User: What is the starting design, and how does it sit on its target?

Target, an SbsA Ig-like domain-containing protein from Reichenbachiella, possibly just one domain: MMKMWNVFWVLVVLTSCGDPNEDCCNELKKVTLGEPFSITQGETIDVDSSIIEITFTQLINDSLCPEDVECVTQGTLTIKIDINGTEKTLSIGDNQIPQVDYKNYVIELQQLVYPTKQSQKDNGNSTYAVQMLITRT

Starting minibinder, 85 residues: NDDDEDREYRRLVREVERIIREVERALRRVRNREKRRKVSRLLRYYKRRFYRVKRYRSREYREAVIYAFRRIYRFLRRLLEILLA

A model of the two together, with the target as the first chain:
């Protein structure tokens, strides 16, 4: 177990992190409590002056009206996040409550940042980004 | 249970402090200035995060602290492997 994993891990690290500018070897982006921030799927952010780390782990559903289309309904956006190892689901749109609690914090999904246009959403390789807010209760 | 978490907490503190020292030792051998500067900055960031997280001593936060220590350890071990490669 350990010997096989170490070999593969080292090879991946050398390939991905041999150059100091590779993404896998960077400090976490820091954000401030009470200030809206953007987070991309797969990104982990460090909420400064707190214990909180948030990862945008998964897009669940996006039926939000694209900005370049006229729709009869707003639609919904649903994502999964990880907060310090705890999974939470956040949704915005029609009949959604866009907040979840974690200990003495409230985390809000505010809006879709990308993709917002129909053609961008139709591209199956689009990497989602959202705007969120975290406050202390 | 609480005793298991307390033992894991203490174990992780020791392991993170140990790996920090190993990274510091390995870093002193690095001759490439750009690599040394990059790794020093990353080490400083994760050391600061370790001590910030360590200040959360309540049982309410114990699982979150253990989770954070494991992540910090994994990252610092990756740094060490890069330095020793």
């Amino acid at each position: 177990m350990m010997k096989m994993w170490n070999v593969f891990w080292v090879l991946v690290v050398l390939t991905s992190c041999g150059d100091p500018n590779e993404d896998c070897c960077n400090e976490l982006k820091k954000v401030t409590l009470g200030e809206p921030f953007s987070i991309t799927q797969g990104e982990t952010i460090d909420v400064d002056s707190s214990i909180i780390e948030i990862t945008f782990t998964q897009l669940i559903n996006d039926s939000l009206c694209p900005e370049d289309v006229e729709c009869v309904t707003q639609g919904t956006l649903t994502i999964k996040i990880d907060i310090n190892g705890t999974e939470k689901t956040l949704s915005i749109g029609d009949n959604q409550i866009p907040q979840v609690d974690y200990k003495n914090y409230v985390i809000e999904l505010q809006q879709l940042v990308y993709p917002t246009k129909q053609s961008q959403k139709d591209n199956g390789n689009s990497t989602y980004a959202v705007q969120m807010l975290i406050t202390r209760t | 249970n609480d005793d298991d978490e307390d033992r894991e907490y203490r174990r992780l503190v020791r392991e993170v402090e140990r790996i920090i020292r190993e990274v510091e030792r390995a870093l002193r051998r690095v001759r490439n200035r750009e690599k040394r500067r990059k790794v020093s900055r990353l080490l400083r960031y994760y050391k600061r995060r370790f001590y910030r997280v360590k200040r959360y001593r309540s049982r309410e936060y114990r699982e979150a602290v253990i989770y954070a220590f494991r992540r910090i350890y994994r990252f610092l071990r990756r740094l060490l492997e890069i330095l020793l490669a």

Expert: The structures and binding outcomes here are all predictions, with no experimental affinity data behind them. The binder meets the target through helices 2 and 3 and the loop between them. On helix 2, Leu42 and Tyr45 lie along the target's Cys25 to Leu28 stretch, while Arg41, Arg49 and Arg52 pair with its acidic side chains. The loop's Tyr56 and Tyr61 rest against target Ile51. On helix 3, Ala64 and Tyr67 meet target Asn84, and Arg71 pairs with target Glu53.

User: Does Ala64Arg with Arg74Phe make the binder less effective?

Expert: Yes, far less effective by prediction. Ala64 sits against target Asn84, while Arg74 has no stable partner. The variant cannot be placed reliably, so there are no new contacts to explain the loss. A long, positive arginine may be unwelcome near target Lys103. The starting design remains the incumbent, the best so far.

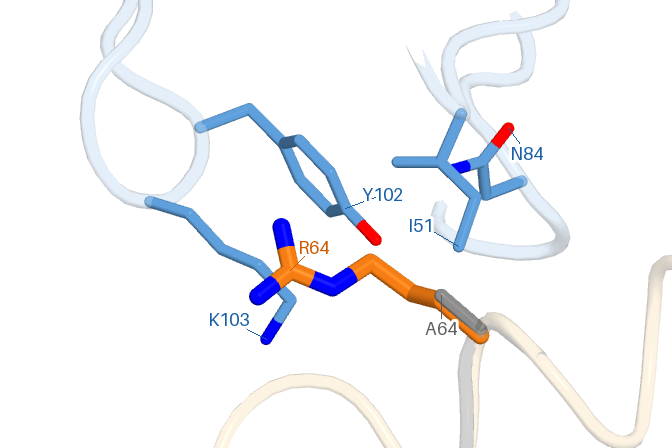
Ala64Arg laid onto the earlier pose near target Asn84, Tyr102 and Lys103, with the old side chain gray, the new one orange and target residues blue. Here and below, any dashes link polar atoms that lie close in one sampled model; some don't hold up in repeat predictions, and the text doesn't count them.

User: Rate Tyr61Phe with Phe75Gln: helps, hurts or neutral?

Expert: It is predicted to help. In the binder's loop, Phe61 gives up tyrosine's hydrogen bond to target Asn104, keeps contact with Ile51 and Lys103, and adds Tyr105. On helix 3, Gln75 only grazes target Cys25, where phenylalanine rested. The added aromatic contact may contribute, though neither substitution is isolated. Both pass into the new incumbent.

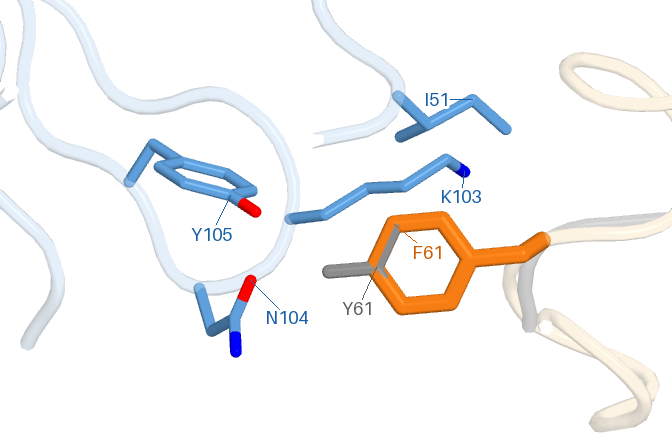
Tyr61Phe beside target Ile51, Lys103, Asn104 and Tyr105.

User: Would Tyr45Glu with Gln75Asn hurt the binder's grip?

Expert: Yes, predicted binding weakens sharply. Tyr45 lies against target Glu27 and Lys30 and hydrogen-bonds to Asp46, whereas Gln75 is marginal. No dependable pose emerges, but replacing a ring with a negative charge among acidic residues is a plausible cause.

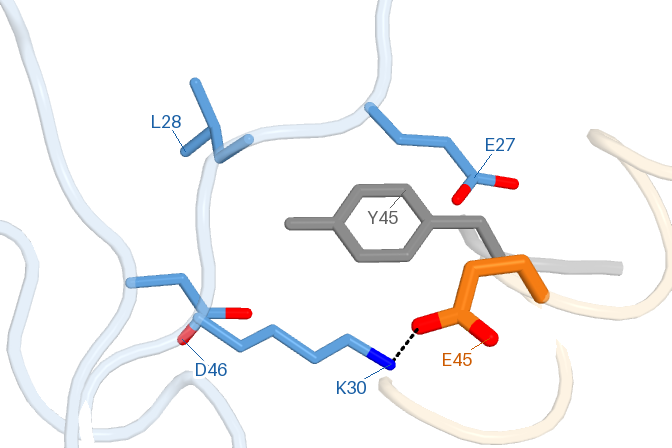
Tyr45Glu among target Glu27, Leu28, Lys30 and Asp46.

User: What do Tyr56His, Ala64Asp, Ala68Leu and Arg78Gln together do to affinity?

Expert: They raise predicted affinity. Where alanine only touched target Asn84, Asp64 hydrogen-bonds to Asn84 and Tyr102 and forms a salt bridge with Lys103. Leu68 reaches target Ile51 and Glu53, which alanine did not. His56 still touches target Ile51 but loses the backbone hydrogen bond and the Ser50 contact, and Gln78 stays against target Cys24. The new helix 3 contacts probably drive the gain, and all four substitutions carry forward.

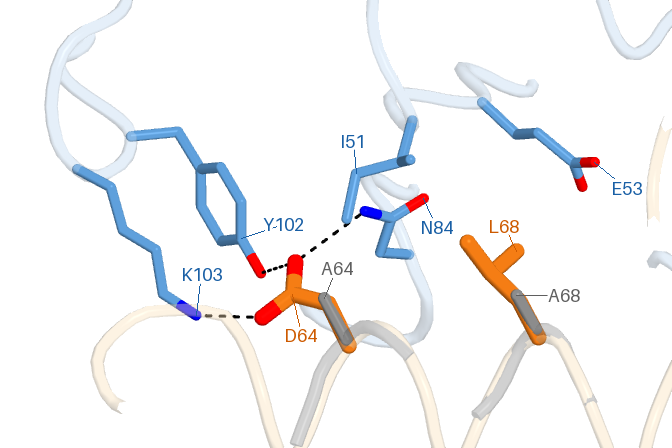
Ala64Asp and Ala68Leu near target Ile51, Glu53, Asn84, Tyr102 and Lys103, with the old binder laid onto the new pose.

User: Is Arg52Val with Arg71Tyr a gain or a loss?

Expert: Seemingly a large loss in predicted binding. The arginines' salt bridges to target Asp46 and Glu53 disappear, as does Arg71's hydrogen bond to the target's Asn21 backbone. The binder adopts a different pose, with Val52 skimming target Ser49 and Ser50, and Tyr71 against Asn84 and Gly85. These particular replacements may fit the original arrangement poorly.

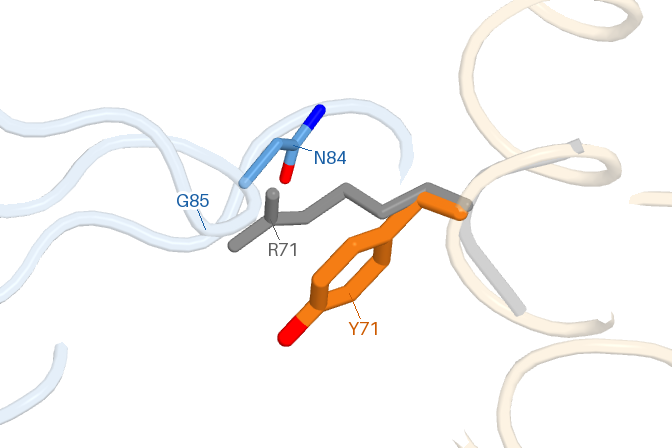
Arg71Tyr near target Asn84 and Gly85, with the old binder laid onto the new pose.

User: Does Glu15Arg with Tyr45Arg leave the binder less effective?

Expert: Yes, much less so in the prediction. Position 15, on helix 1, stays clear of the target. Arg45 gains a salt bridge to target Glu27 but loses tyrosine's contact and backbone hydrogen bond with Leu28, and the pose shifts. A complementary charge apparently cannot stand in for the ring.

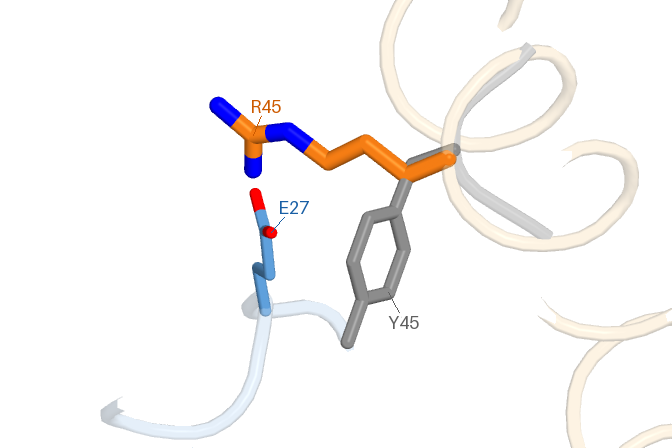
Tyr45Arg beside target Glu27, with the old binder laid onto the new pose.

User: How do Arg49Lys, Arg52Thr, His56Ile and Arg71Gln rate together?

Expert: Neutral, as predicted binding hardly changes. Thr52 and Gln71 give up the arginines' salt bridges, but Lys49 pairs with target Asp46 as well as Glu53, and Ile56 keeps the Ile51 contact. In a shifted pose, binder Tyr46 hydrogen-bonds to the target's Asn26 backbone. Arg52 and Arg71 thus look dispensable in this combination, perhaps because Lys49 covers both acids. The incumbent stays.

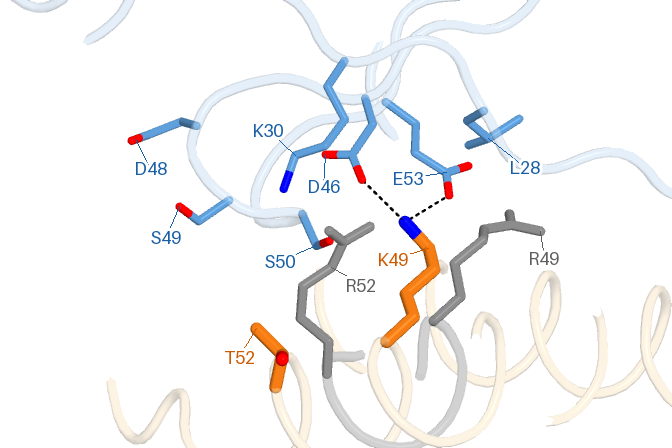
Arg49Lys and Arg52Thr near target Asp46, Asp48, Ser49, Ser50 and Glu53.

User: Would Gln78Leu with Leu79Phe loosen the grip?

Expert: No, predicted binding holds steady. Late in helix 3, Leu78 loses glutamine's contact with target Cys24, while Phe79 sits more fully against Cys25 than leucine did. The pose shifts and helix 2 picks up contacts, without enough benefit to displace the incumbent.

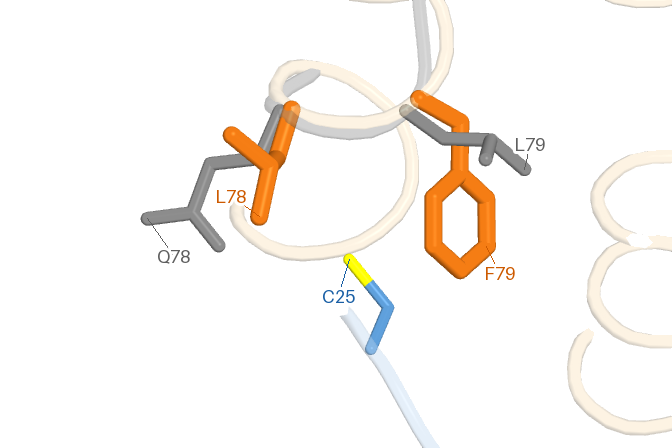
Gln78Leu and Leu79Phe near target Cys25, with the old binder laid onto the new pose.

User: How is affinity affected by Arg77Asn with Gln78Val?

Expert: Computed affinity stays about level. Position 77 has no lasting target contact either way. Val78 keeps target Cys24 and adds Cys25, yet that extra nonpolar contact brings no evident reward. Neither substitution is kept.

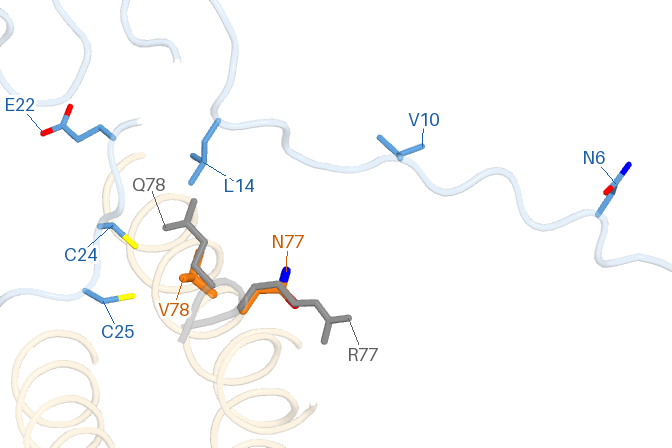
Arg77Asn and Gln78Val with target Glu22, Cys24 and Cys25.

User: Gain or loss for Glu15Asp with Ile82Phe?

Expert: Seemingly neither; the prediction is a wash. Position 15 remains off the interface, and Phe82 loses isoleucine's faint contact with target Cys25. There is probably little to lose at either site, and the incumbent stands.

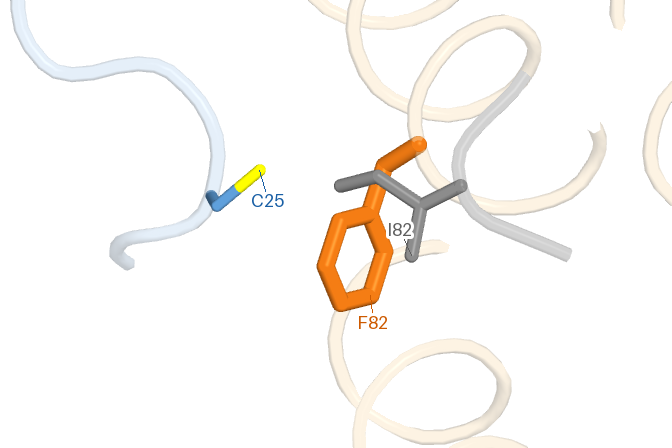
Ile82Phe near target Cys25.

User: Is the binder less effective with Leu42Phe and Leu79Ala?

Expert: No, it is predicted to be more effective. Phe42 meets target Cys25 and Asn26 as leucine did, and Ala79 brushes Cys24 and Cys25. The gains come nearby as the pose shifts: binder Lys38 hydrogen-bonds to the target's Cys24 backbone, and both Lys38 and Val39 settle against Cys25, though Tyr45 loses its hydrogen bond to target Leu28. A larger side chain on helix 2 and a smaller one on helix 3 may seat this target loop better. The pair makes the new incumbent.

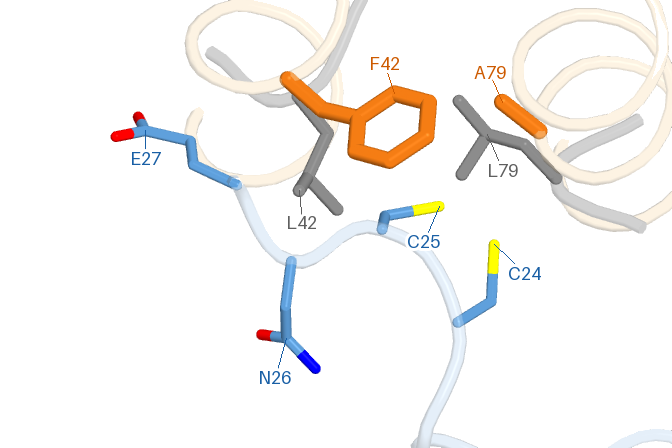
Leu42Phe and Leu79Ala around target Cys24, Cys25, Asn26 and Glu27.

User: Does Glu15Pro with Tyr46Arg help, hurt or leave things neutral?

Expert: It hurts predicted binding badly. Binder Tyr46 only skims target Asn26 and Leu28, and Arg46 hydrogen-bonds to the Cys25 backbone instead. The pose shifts, and Lys38 and Val39 lose their hold on the target's cysteines. Pro15 is away from the interface but could disrupt helix 1, so either substitution may be responsible.

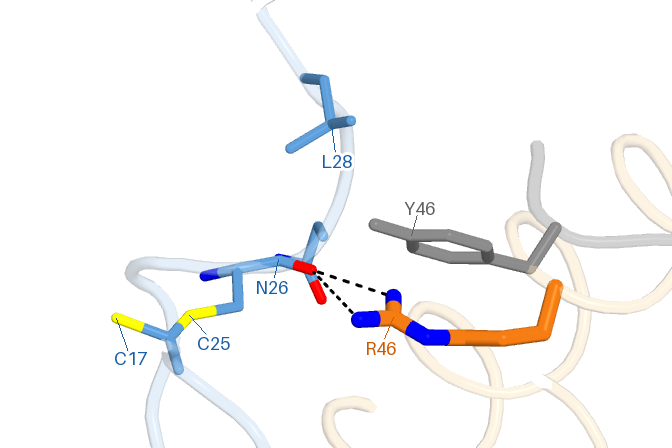
Tyr46Arg near target Cys25, Asn26 and Leu28.

User: Would Lys38Pro, His56Trp, Glu60His and Tyr67Ser weaken the grip?

Expert: Yes, severely, according to the prediction. All four replace contacting residues: Lys38 at target Cys24 and Cys25, His56 at Ile51, Glu60 at Lys103, and Tyr67 at Asn84 and Gly85. The variant has no trustworthy placement. Proline may distort helix 2 and serine offers little of tyrosine's surface, but the causes cannot be separated.

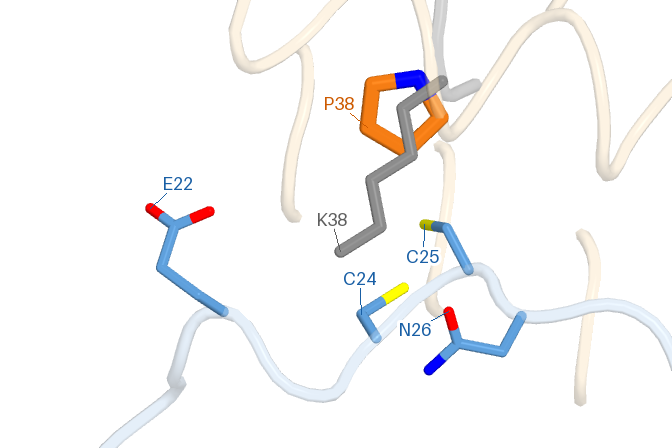
Lys38Pro laid onto the earlier pose near target Cys24, Cys25 and Asn26.

User: What happens to affinity with Arg41Ile, Leu68Ile, Ala79Val and Glu81Lys?

Expert: Predicted affinity falls. Ile41 cannot make arginine's salt bridge to target Glu27. Ile68 keeps target Ile51 but loses Glu53 and Asn84, perhaps because it branches closer to the backbone than leucine. Val79 remains marginal, Lys81 has no partner, and Lys38 lets go of the target's cysteines. The loss may be shared among these changes.

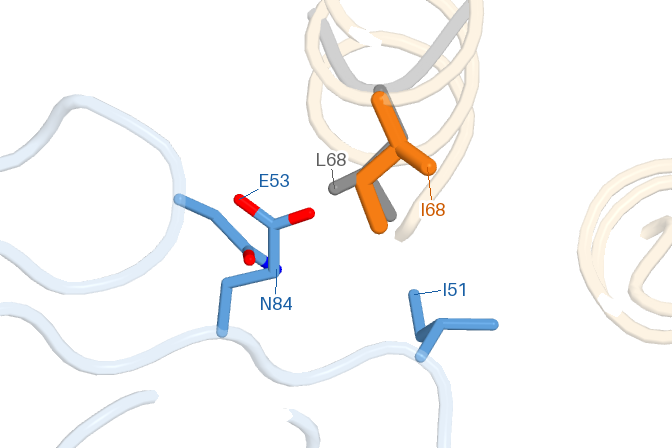
Leu68Ile beside target Ile51, Glu53 and Asn84.

User: Is restoring the loop's tyrosines, with His56Tyr and Phe61Tyr, a gain or a loss?

Expert: Apparently neither, with predicted binding much the same. Tyr56 adds target Ser50 to its Ile51 contact, and Tyr61 trades the contact with target Tyr105 for a hydrogen bond to Asn104. Either ring seems acceptable at 61 here, which cautions against crediting the earlier gain to Tyr61Phe alone. The incumbent is unchanged.

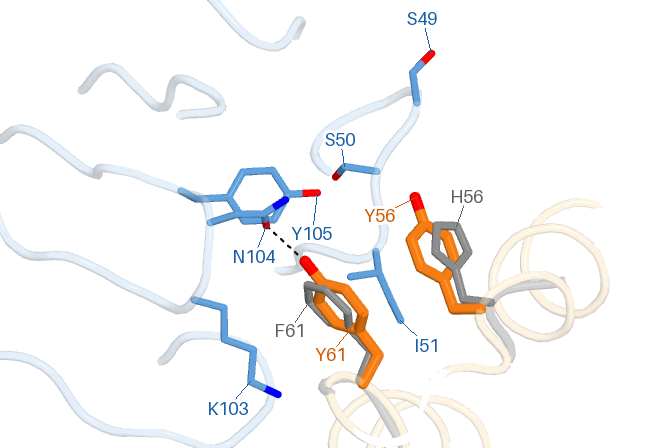
His56Tyr and Phe61Tyr near target Ser50, Ile51, Lys103, Asn104 and Tyr105.

User: Do Phe61Pro and Tyr67Leu make the binder less effective?

Expert: Yes, the predicted drop is large. Pro61 loses target Ile51 and Tyr105 and scarcely reaches Lys103, while Leu67 loses target Gly85 and only grazes Asn84. The pose shifts, costing Arg52 and His56 contacts too. The two rings probably supply broad surfaces that these replacements lack.

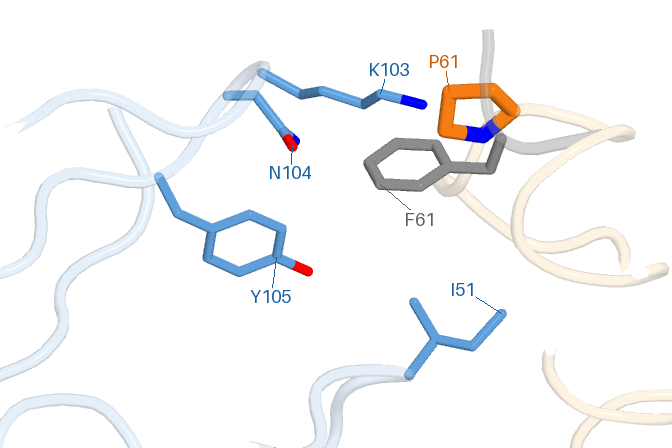
Phe61Pro near target Ile51, Lys103, Asn104 and Tyr105.

User: How would you rate Phe61Met, Asp64Ala, Arg77Glu and Ala79Lys?

Expert: They hurt predicted binding heavily. Met61 keeps target Ile51 and Lys103 but loses Tyr105. Ala64 still touches target Asn84, without aspartate's hydrogen bonds or salt bridge. Glu77 has no partner, Lys79 just brushes target Cys25, and Lys38 and Val39 lose their cysteine contacts. Removing Asp64 is a likely contributor, though it is not isolated.

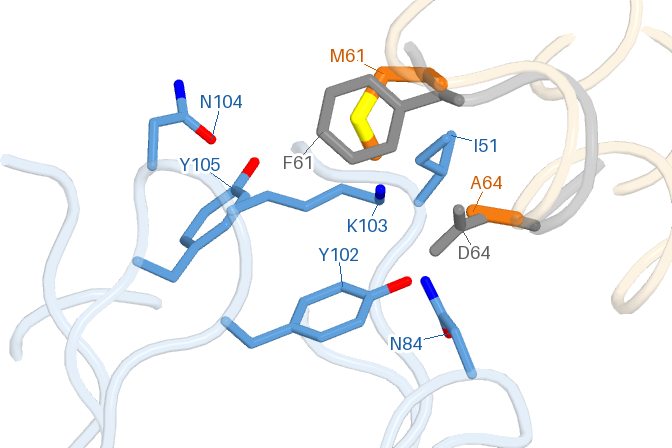
Phe61Met and Asp64Ala near target Ile51, Asn84, Tyr102, Lys103 and Tyr105.

User: Would Arg11Ile, Tyr45Asn, Tyr67Leu and Leu68His hurt the grip?

Expert: Yes, modelled binding is far weaker. Arg11 is off the interface, but Tyr45 spans target Glu27, Leu28, Lys30 and Asp46, Tyr67 covers Asn84 and Gly85, and Leu68 meets Ile51, Glu53 and Asn84. With no reliable pose for the variant, losing this packing is only the likely explanation.

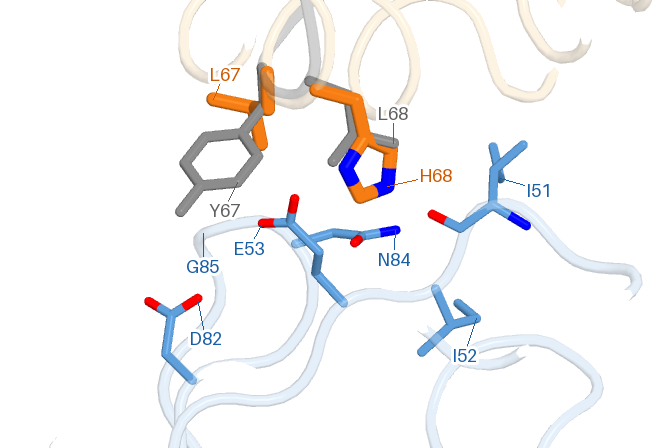
Tyr67Leu and Leu68His laid onto the earlier pose near target Ile51, Glu53, Asn84 and Gly85.

User: Which design is best overall?

Expert: The incumbent carrying Leu42Phe, Tyr56His, Tyr61Phe, Ala64Asp, Ala68Leu, Phe75Gln, Arg78Gln and Leu79Ala. It is predicted to bind far better than the start, with a confidently modelled interface.

Final sequence: NDDDEDREYRRLVREVERIIREVERALRRVRNREKRRKVSRFLRYYKRRFYRVKRHRSREFREDVIYLFRRIYRQLRQALEILLA

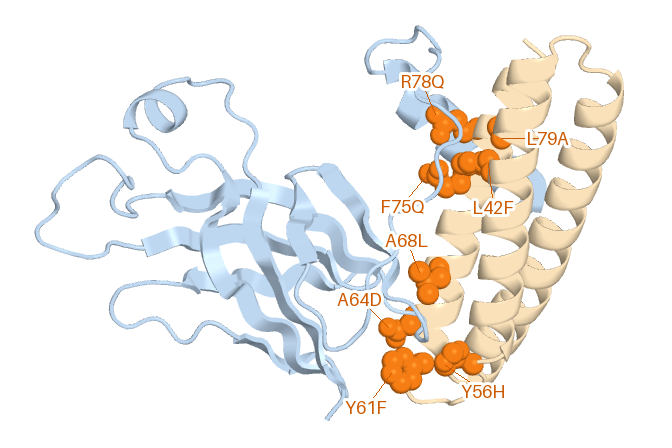
The whole final complex, with the target pale blue, the binder pale orange and side chains that differ from the start as orange spheres.

User: What does this target want from a binder?

Expert: The substitutions come in groups, so single positions are judged by inference. The predictions favor aromatic rings at binder positions 45, 61 and 67: tyrosine across target Glu27, Leu28 and Asp46, phenylalanine or tyrosine against Ile51 and Lys103, and tyrosine over Asn84 and Gly85. Every design that removes one of these rings fares far worse.

They also favor Asp64, a short acid that engages target Asn84, Tyr102 and Lys103, with Leu68 against Ile51 and Glu53. Positive side chains at 41 and 49 suit the target's acids, while Arg52 and Arg71 are replaceable in some combinations. At the target's Cys24 and Cys25, the favored pairing is Phe42 with a small Ala79, alongside contacts from Lys38 and Val39.

Positions 56 and 78 tolerate variety, and extra hydrophobic bulk late in helix 3 brings no predicted gain. The predictions argue against either charge at 45, arginine at 64, Val52 combined with Tyr71, and proline in the helices or at 61.